# Mutating a minibinder against dihydrofolate reductase

The target is dihydrofolate reductase from Erysipelothrix.

Target sequence: MKRNVILFISMSLDGYIADKEGGIEWLSVPIEVEDNTYDAFYKNVDTVLLGYKTYHQIVTELAVDEYPYKDAQTLVFTHRDLTSDKTNIKFINDDVVSQVKALKQKPGNDIWIVGGASLVRPLVDADLIDEYQIAIIPKLIGDGTSLFNKSSHQQALKVVNTNVVNDIVYLTYHKVVE

Starting binder: NEEEAEELRKELEKLEKRFRKFLRKFRKRARKGGDDDDDDDGDDFPFAMNPALQHYMNKFYKEYFRLRRALEQAEKQ

A model of the two together, with the target as the first chain:
């Protein structure tokens, strides 16, 4: 199996991905040295998974300059039957777990689950994430949106890499395969 | 030279200010605007925007270091 399904995300030391008001400005840290972690990660991604509301907000609020994932195929999961006029964007009216299982049977490079929670949480629960790349931001933010919610079972992980840049600790965990 | 260094300091300040304004756009909003079949409004934005921000932070950091290196060279003249 060549394709990894990857969760790549930053969180506070106390486990949140956004503050109580949904803000993410706390992700910014003092920078002393260049950090090439994102580029090294993204260059191996050929497919990006988005929920529809996530996609819509990216293209209407963020992509004034540029769509961030133009070098990859974007799959947008929605309950509607939609079609796209862009070659790198597909709307998928199907179950994300089934689609990811099918994608993993095909040749390709890494699959990045951008989010939101409606994609990430079912894929975590289905044990379909091969690699967790978590950037620990050196802050306690006290409350907010948790990365992981309650789950029906425990999952074992193995650390395969750690790296520190600008007080950010990057942890790479793999799913344990028997 | 010092004139070039002063211009670069101003550019760095402008870059940082633009990035802070950009980050404030990601604040969670209570929205009733989704008349679609999705019902995850609040949780989806920060969940997806956290990793989406990585693209824009990466661009900011690259430009920041480009300017910072240019400033260091100008100050050493």
């Amino acid at each position: 199996m060549k394709r990894n399904v990857i969760l790549f995300i930053s969180m506070s030391l106390d486990g949140y991905i956004a503050d109580k008001e949904g803000g993410i400005e706390w992700l910014s840290v003092p920078i002393e040295v260049e950090d090439n972690t994102y580029d090294a990660f993204y260059k191996n991604v050929d497919t990006v998974l988005l929920g529809y509301k996530t996609y819509h907000q990216i293209v209407t609020e963020l992509a004034v300059d540029e769509y961030p994932y133009k070098d990859a195929q974007t799959l947008v999961f929605t309950h509607r039957d939609l079609t796209s006029d862009k070659t790198n964007i597909k709307f998928i009216n199907d179950d994300v777990v089934s689609q990811v299982k099918a994608l993993k049977q095909k040749p390709g490079n890494d699959i990045w689950i951008v989010g939101g929670a409606s994609l990430v949480r079912p894929l975590v629960d289905a044990d379909l994430i091969d690699e967790y790349q978590i950037a620990i931001i050196p802050k306690l933010i006290g409350d907010g949106t948790s990365l992981f919610n309650k789950s029906s079972h425990q999952q074992a992980l193995k650390v395969v890499n750690t790296n520190v840049v600008n007080d950010i600790v990057y942890l790479t965990y793999h799913k344990v395969v028997e | 030279n010092e004139e070039e260094a002063e211009e670069l300091r101003k550019e760095l300040e402008k870059l940082e200010k633009r990035f802070r304004k950009f980050l404030r756009k990601f604040r969670k909003r209570a929205r009733k605007g989704g008349d679609d079949d999705d019902d995850d409004d609040g949780d989806d934005f920060p969940f997806a925007m956290n990793p989406a921000l990585q693209h824009y932070m990466n661009k900011f950091y690259k430009e920041y270091f480009r300017l910072r290196r240019a400033l260091e060279q100008a100050e050493k003249q």

Binding was never measured, so every structure and outcome here is a computed prediction.

1. How does the binder mutant Asp37Thr + Asp38Phe + Lys62Thr compare with the starting design? Prediction: It ranks far worse, and the starting design remains the incumbent, or best so far. The binder's loop aspartates had little target contact, while Lys62 on its second helix formed a salt bridge with target Asp39. The mutant cannot be placed reliably, so the cause is unclear.

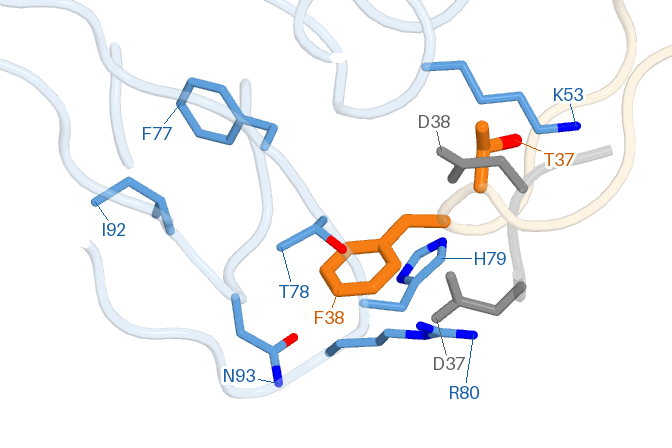
Asp37Thr + Asp38Phe laid onto the earlier pose, with old side chains gray, new ones orange and target residues, including Lys53 and His79, blue. The close-ups each come from a single predicted structure, whose polar contacts are dashed; the text goes by what most predictions agree on, which may be fewer bonds.

2. What does Arg29Leu + Pro51Val + Gln54Met do? Prediction: It comes out ahead and becomes the incumbent, carrying all three mutations forward. On the binder's first helix, Leu29 gains contact with target Glu61 and Leu62. Val51 keeps proline's target partners, Ile9, Trp112 and Val114. Met54 trades a hydrogen bond to target Ser10 for packing against Phe8 and Ile9, while retaining Tyr38. Nonpolar side chains plausibly suit these surfaces, though no single mutation can be credited.

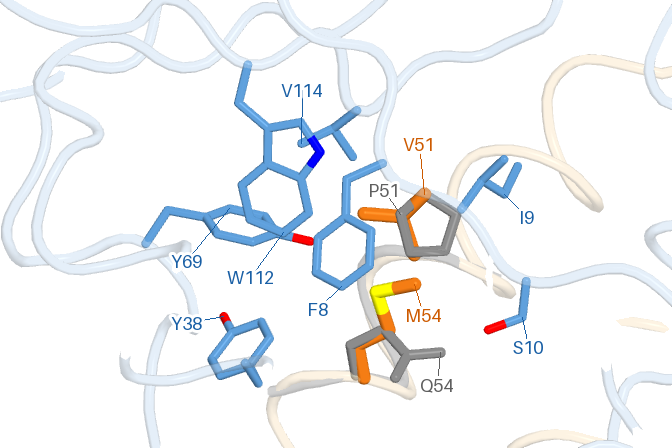
Pro51Val + Gln54Met with target Phe8, Ile9, Ser10, Tyr38, Trp112 and Val114.

3. Where does Leu23Phe + Asp43Asn + Tyr56Phe rank? Prediction: About level with the incumbent, which stays. Binder Phe23 rests against target Glu25, Asn43 loses the salt bridge to target Arg121, and Phe56 keeps its packing but lacks the hydroxyl that bonded to the target's Glu66 backbone. New salt bridges from binder Arg31 may offset these losses.

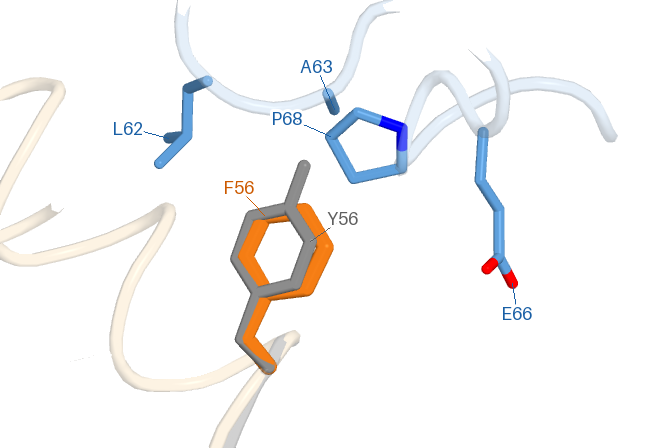
Tyr56Phe with target Leu62, Glu66 and Pro68.

4. How does Asp43Asn + Phe45Arg + Met54Gln fare? Prediction: It roughly ties and is not kept. Binder Asn43 again gives up target Arg121, and Arg45 hydrogen-bonds to target Gln57 instead of packing there. Restoring Gln54 loosens contact with target Phe8, Ile9 and Tyr38, so the tie suggests methionine alone may not explain the earlier gain.

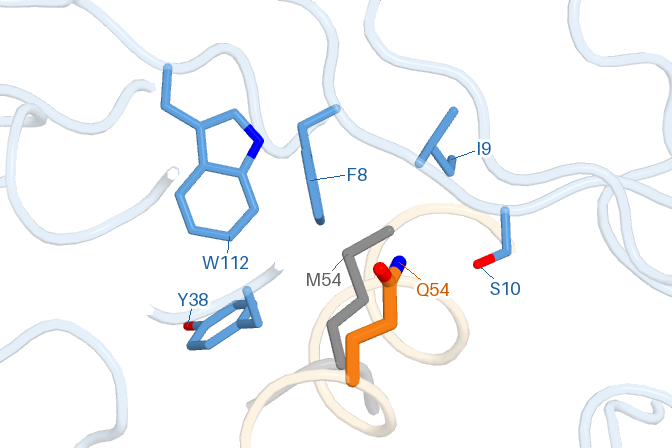
Met54Gln with target Phe8, Ile9, Ser10 and Tyr38.

5. What follows from Arg27Tyr + Tyr56His + Phe65Leu? Prediction: The mutant underperforms badly in silico and is dropped. Binder Tyr27 exchanges a salt bridge to target Glu25 for a hydrogen bond to Ser28. His56 only grazes target Leu62, and Leu65 retains just Glu34 of the target's Ile31 to Glu34 loop. The larger aromatic rings may be needed to cover these surfaces.

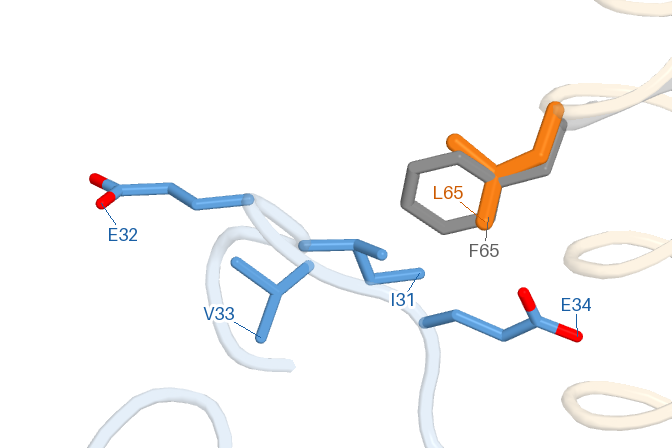
Phe65Leu with target Ile31, Glu32, Val33 and Glu34.

6. What is the effect of Pro46Val + Phe47Asp + Met49Glu? Prediction: It is predicted to weaken binding greatly, and the incumbent stands. Binder Phe47 filled a pocket including target Ile9, Ile17, Val120 and Leu147, which aspartate scarcely engages. Binder Val46 and Glu49 lose steady contact too. Placing charges against nonpolar surfaces is a likely cost.

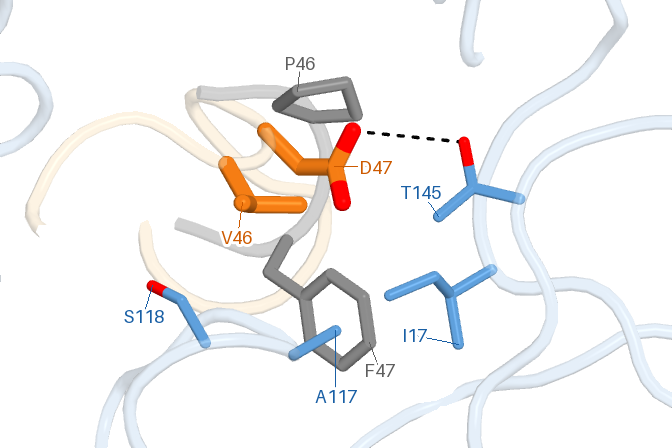
Pro46Val + Phe47Asp near target Ile17, Ala117 and Thr145, with the old binder laid onto the new pose.

7. How does Ala30Leu + Lys59Tyr + Phe65Gly compare? Prediction: It falls far behind and is discarded. Binder Ala30 had touched target Gly22, Lys59 had paired with target Glu66, and Phe65 had covered the target's Ile31 loop. No dependable pose emerges to explain the result, though glycine removes the ring and generally destabilizes helices.

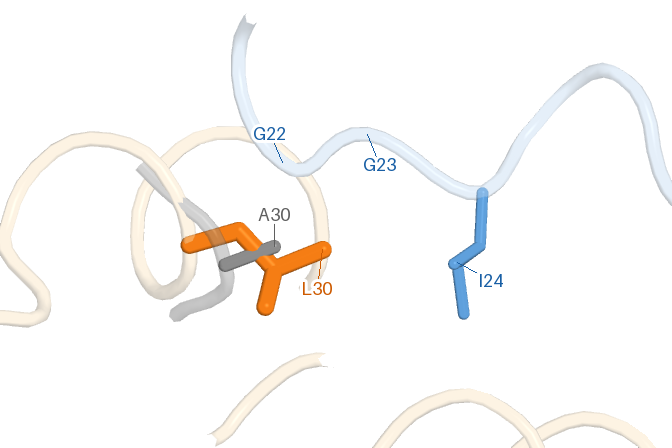
Ala30Leu with target Gly22, Gly23 and Ile24.

8. What does Ala30Val + Phe47Tyr + Leu53Arg change? Prediction: The rank hardly moves, so the incumbent stays. Binder Val30 touches target Ile24 rather than Gly22, and Tyr47 occupies much the same pocket as phenylalanine. Binder Arg53 keeps contact with target Ile24 and Leu27 and adds a hydrogen bond to Ser28, its long hydrocarbon stem perhaps standing in for leucine.

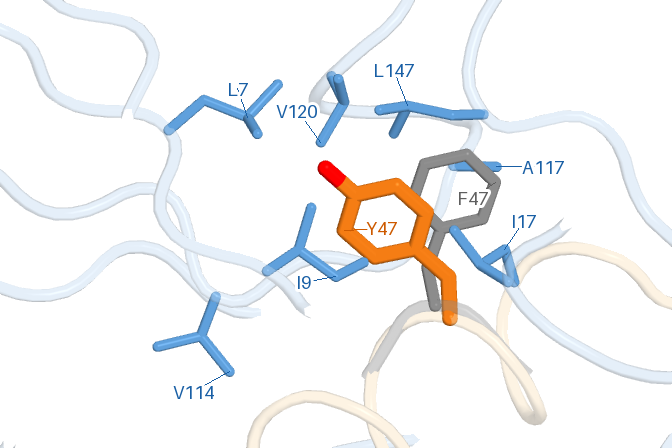
Phe47Tyr with target Ile9, Ile17, Val120 and Leu147.

9. Where does Val51Ala + His55Tyr + Tyr61Asn land? Prediction: It comes out about even and is not adopted. Binder Ala51 retains only target Val114, while Tyr55 preserves histidine's packing against target Tyr38 and Pro68. Asn61 swaps contact with target Ile31 for a hydrogen bond to the Asp35 backbone. New polar contacts may compensate for the reduced packing.

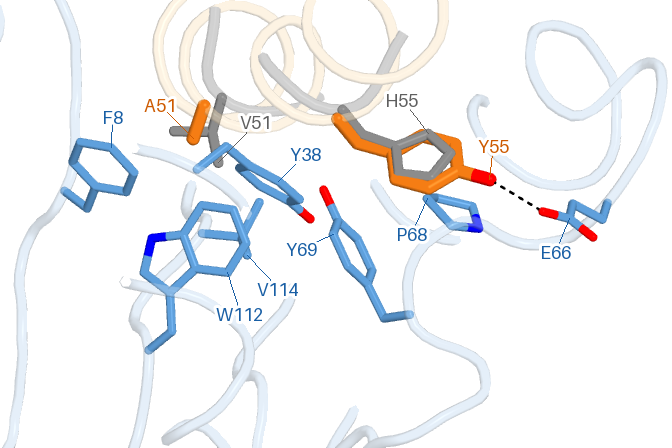
Val51Ala + His55Tyr with target Tyr38, Glu66, Pro68 and Val114.

10. How does Asp38Pro + Asp43Glu + Phe47Leu perform? Prediction: It roughly matches the incumbent without replacing it. Binder Pro38 loses a salt bridge to target Lys53, but Glu43 preserves the one to target Arg121. Leu47 still reaches target Ile9, Ile17 and Val120, suggesting that this pocket can accept a nonaromatic hydrophobic side chain.

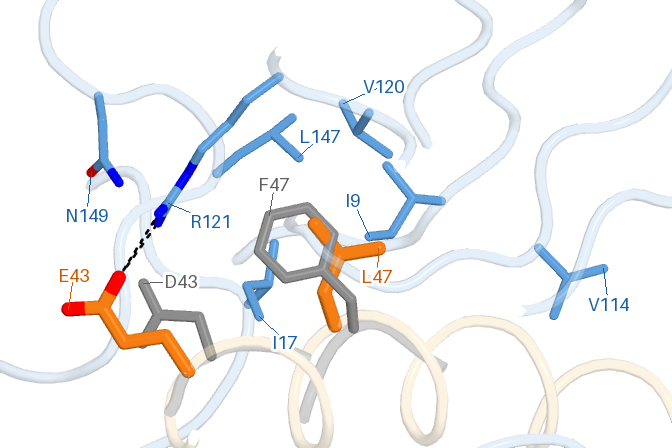
Asp43Glu + Phe47Leu with target Ile9, Ile17, Val120 and Arg121.

11. What happens with Asp41Tyr + Tyr56Lys + Phe65Tyr? Prediction: It ranks far worse and is set aside. In the binder's loop, Tyr41 trades a salt bridge with target Arg121 for broad packing around Phe77, Thr78 and His79. Binder Lys56, however, loses target Pro68 and the Glu66 backbone bond, and Tyr65 loses target Ile31 and Glu32. The new loop contacts apparently cannot make up for a less engaged second helix.

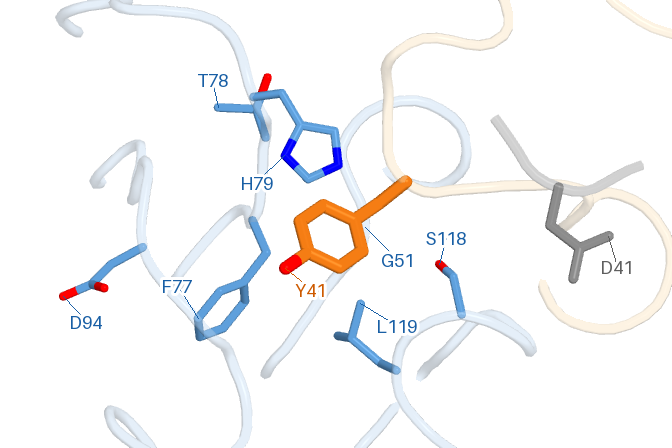
Asp41Tyr near target Phe77, Thr78 and His79, with the old binder laid onto the new pose.

12. How does Leu29Tyr + Phe47Leu + Ala48Tyr fare? Prediction: It trails by a wide margin, leaving the incumbent in place. Binder Tyr29 hydrogen-bonds to target Glu61. Tyr48, replacing an alanine against target Thr54, takes over the pocket, while Leu47 moves out to target Ala18 and Thr145 and the pose shifts. Since Leu47 was tolerated in mutant 10, bulk at position 48 is a plausible cause.

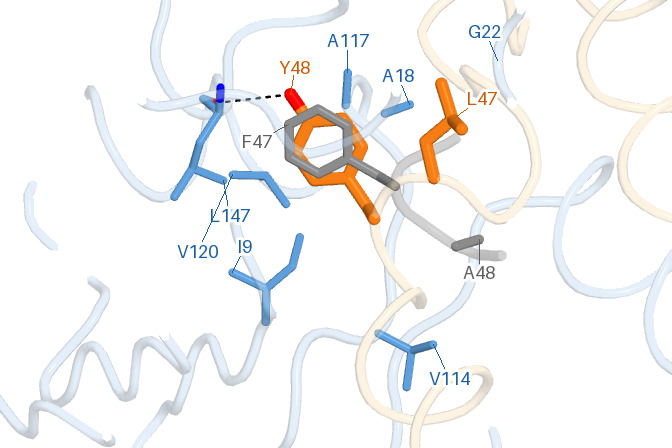
Phe47Leu + Ala48Tyr with target Ile9, Ala18, Val120 and Leu147.

13. What does Arg31Lys + Met49Phe + Leu53Phe do? Prediction: It ranks about the same and is not carried forward. Binder position 31 has little contact either way. Phe49 keeps target Leu62 and adds Ile24, while Phe53 keeps target Ile24 and Leu27. This nonpolar patch seems to have room for rings, with no evident benefit.

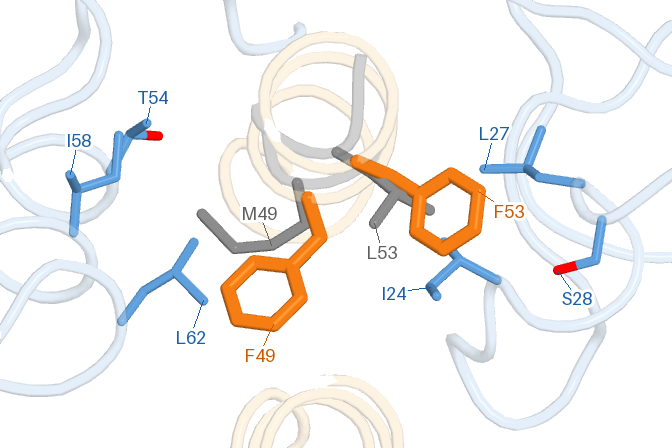
Met49Phe + Leu53Phe with target Ile24, Leu27 and Leu62.

14. Where does Arg31His + Val51Lys + Arg69Met rank? Prediction: Behind the incumbent, which stays. Binder His31 remains peripheral, and Met69 loses a salt bridge to target Glu34. Lys51 keeps valine's neighbors and hydrogen-bonds to the target backbone at Ile113 and Val114, but those bonds may not repay the cost of burying a charge.

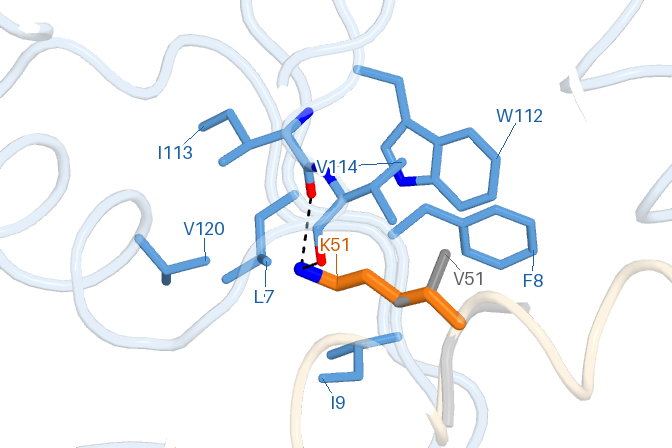
Val51Lys with target Ile9, Trp112, Ile113 and Val114.

15. What follows from Leu23Asn + Ala48Thr + Lys62Val? Prediction: Binding is predicted to weaken sharply, and the mutant is dropped. Binder Asn23 loses only faint contacts, Thr48 still meets target Thr54, and Val62 exchanges the salt bridge to target Asp39 for contact with Glu34. The pose shifts, possibly through crowding at position 48 or loss of the charge pair.

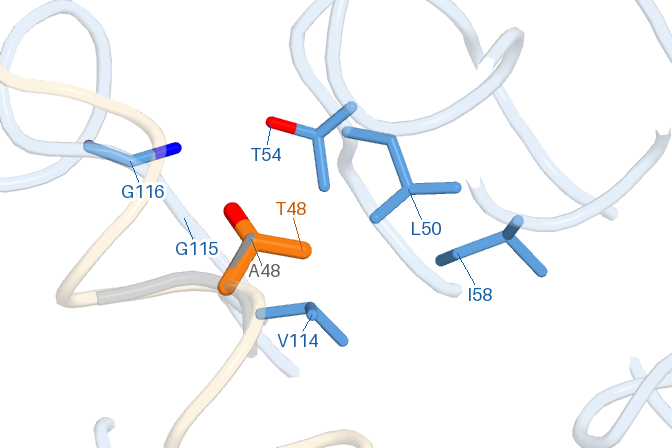
Ala48Thr with target Thr54, Val114, Gly115 and Gly116.

16. How does Arg27Ser + Phe45Leu + Tyr61Asn compare? Prediction: It outperforms the incumbent in silico and replaces it, with all three mutations kept. Binder Ser27 gives up a salt bridge to target Glu25 but hydrogen-bonds to the Ile24 backbone. Leu45 touches target Lys53 and Thr54 as well as Gln57, and Asn61 retains target Ile31. Smaller side chains may allow a closer fit, though their contributions cannot be separated.

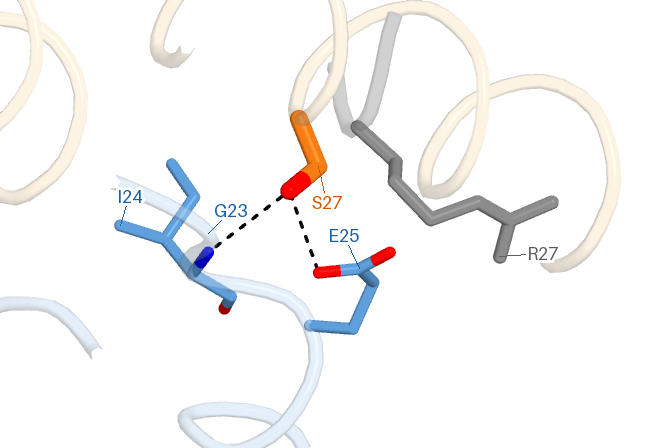
Arg27Ser with target Gly23, Ile24 and Glu25.

17. What is the effect of Ala30Gly + Arg31Gln + Gly34Met? Prediction: It is about level with the new incumbent, which stands. Binder Gly30 loses target Ile24, and Met34 finds no steady partner. Gln31 replaces salt bridges to target Asp19 and Glu25 with packing and a hydrogen bond to the Glu21 backbone, perhaps an even exchange.

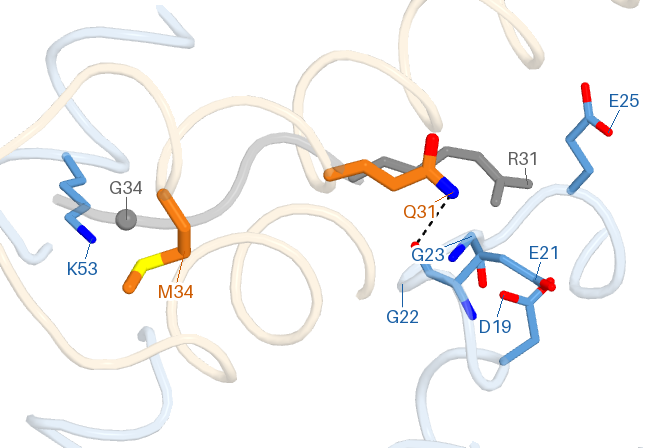
Arg31Gln + Gly34Met with target Asp19, Glu21, Gly22 and Glu25.

18. How does Gly34Met + Asp43Glu + His55Trp perform? Prediction: It ranks much the same and is not kept. Binder Met34 now reaches target Gly22, Glu43 maintains the salt bridge to target Arg121, and Trp55 adds target Glu66 to Tyr38 and Pro68. Contacts lost from the binder's first helix may cancel these additions.

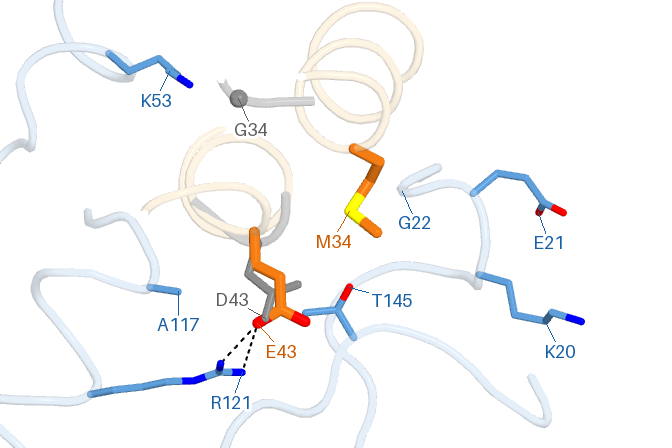
Gly34Met + Asp43Glu with target Gly22, Arg121 and Thr145.

The best design overall is mutant 16, which ranks far better than the start and has a confidently predicted interface. It carries Arg27Ser + Arg29Leu + Phe45Leu + Pro51Val + Gln54Met + Tyr61Asn.

Final binder: NEEEAEELRKELEKLEKRFRKFLRKFSKLARKGGDDDDDDDGDDLPFAMNVALMHYMNKFNKEYFRLRRALEQAEKQ

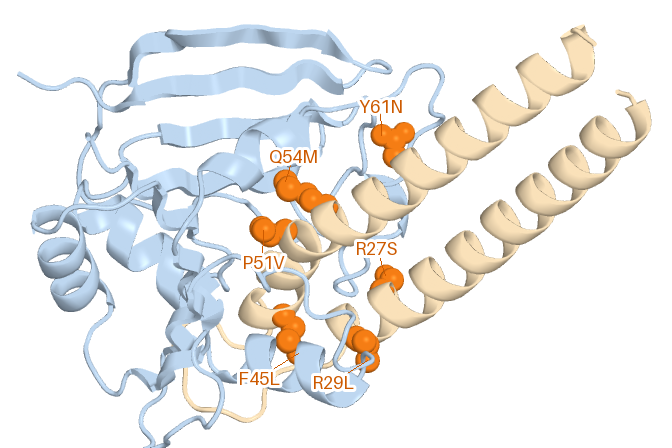
The final complex, with the target pale blue, the binder pale orange and side chains that differ from the start as orange spheres.

What does this target want from a binder? Because mutations came in groups, preferences at single positions are inferences. The predictions favor a nonpolar core on the binder's second helix: Phe47 in the pocket of target Ile9, Ile17, Val120 and Leu147, a small Ala48 beside it, and Val51 and Met54 against the target's strands. Tyrosine or leucine can also serve at 47. Further along, they favor an aromatic ring, tyrosine or phenylalanine, at 56 against target Leu62 and Pro68, and Phe65 across the target's Ile31 to Glu34 loop.

Around that core, the predictions favor binder Ser27, Leu29, Leu45 and Asn61 in combination, with Lys59, Lys62 and Arg69 facing target Glu66, Asp39 and Glu34, respectively. Binder positions 43, 53 and 55 appear more forgiving. The changes to avoid, judging by the mutants that rank worse, are charge at 47, 49, 51 or 56, a larger side chain at 48, and replacement of Lys62 or Phe65.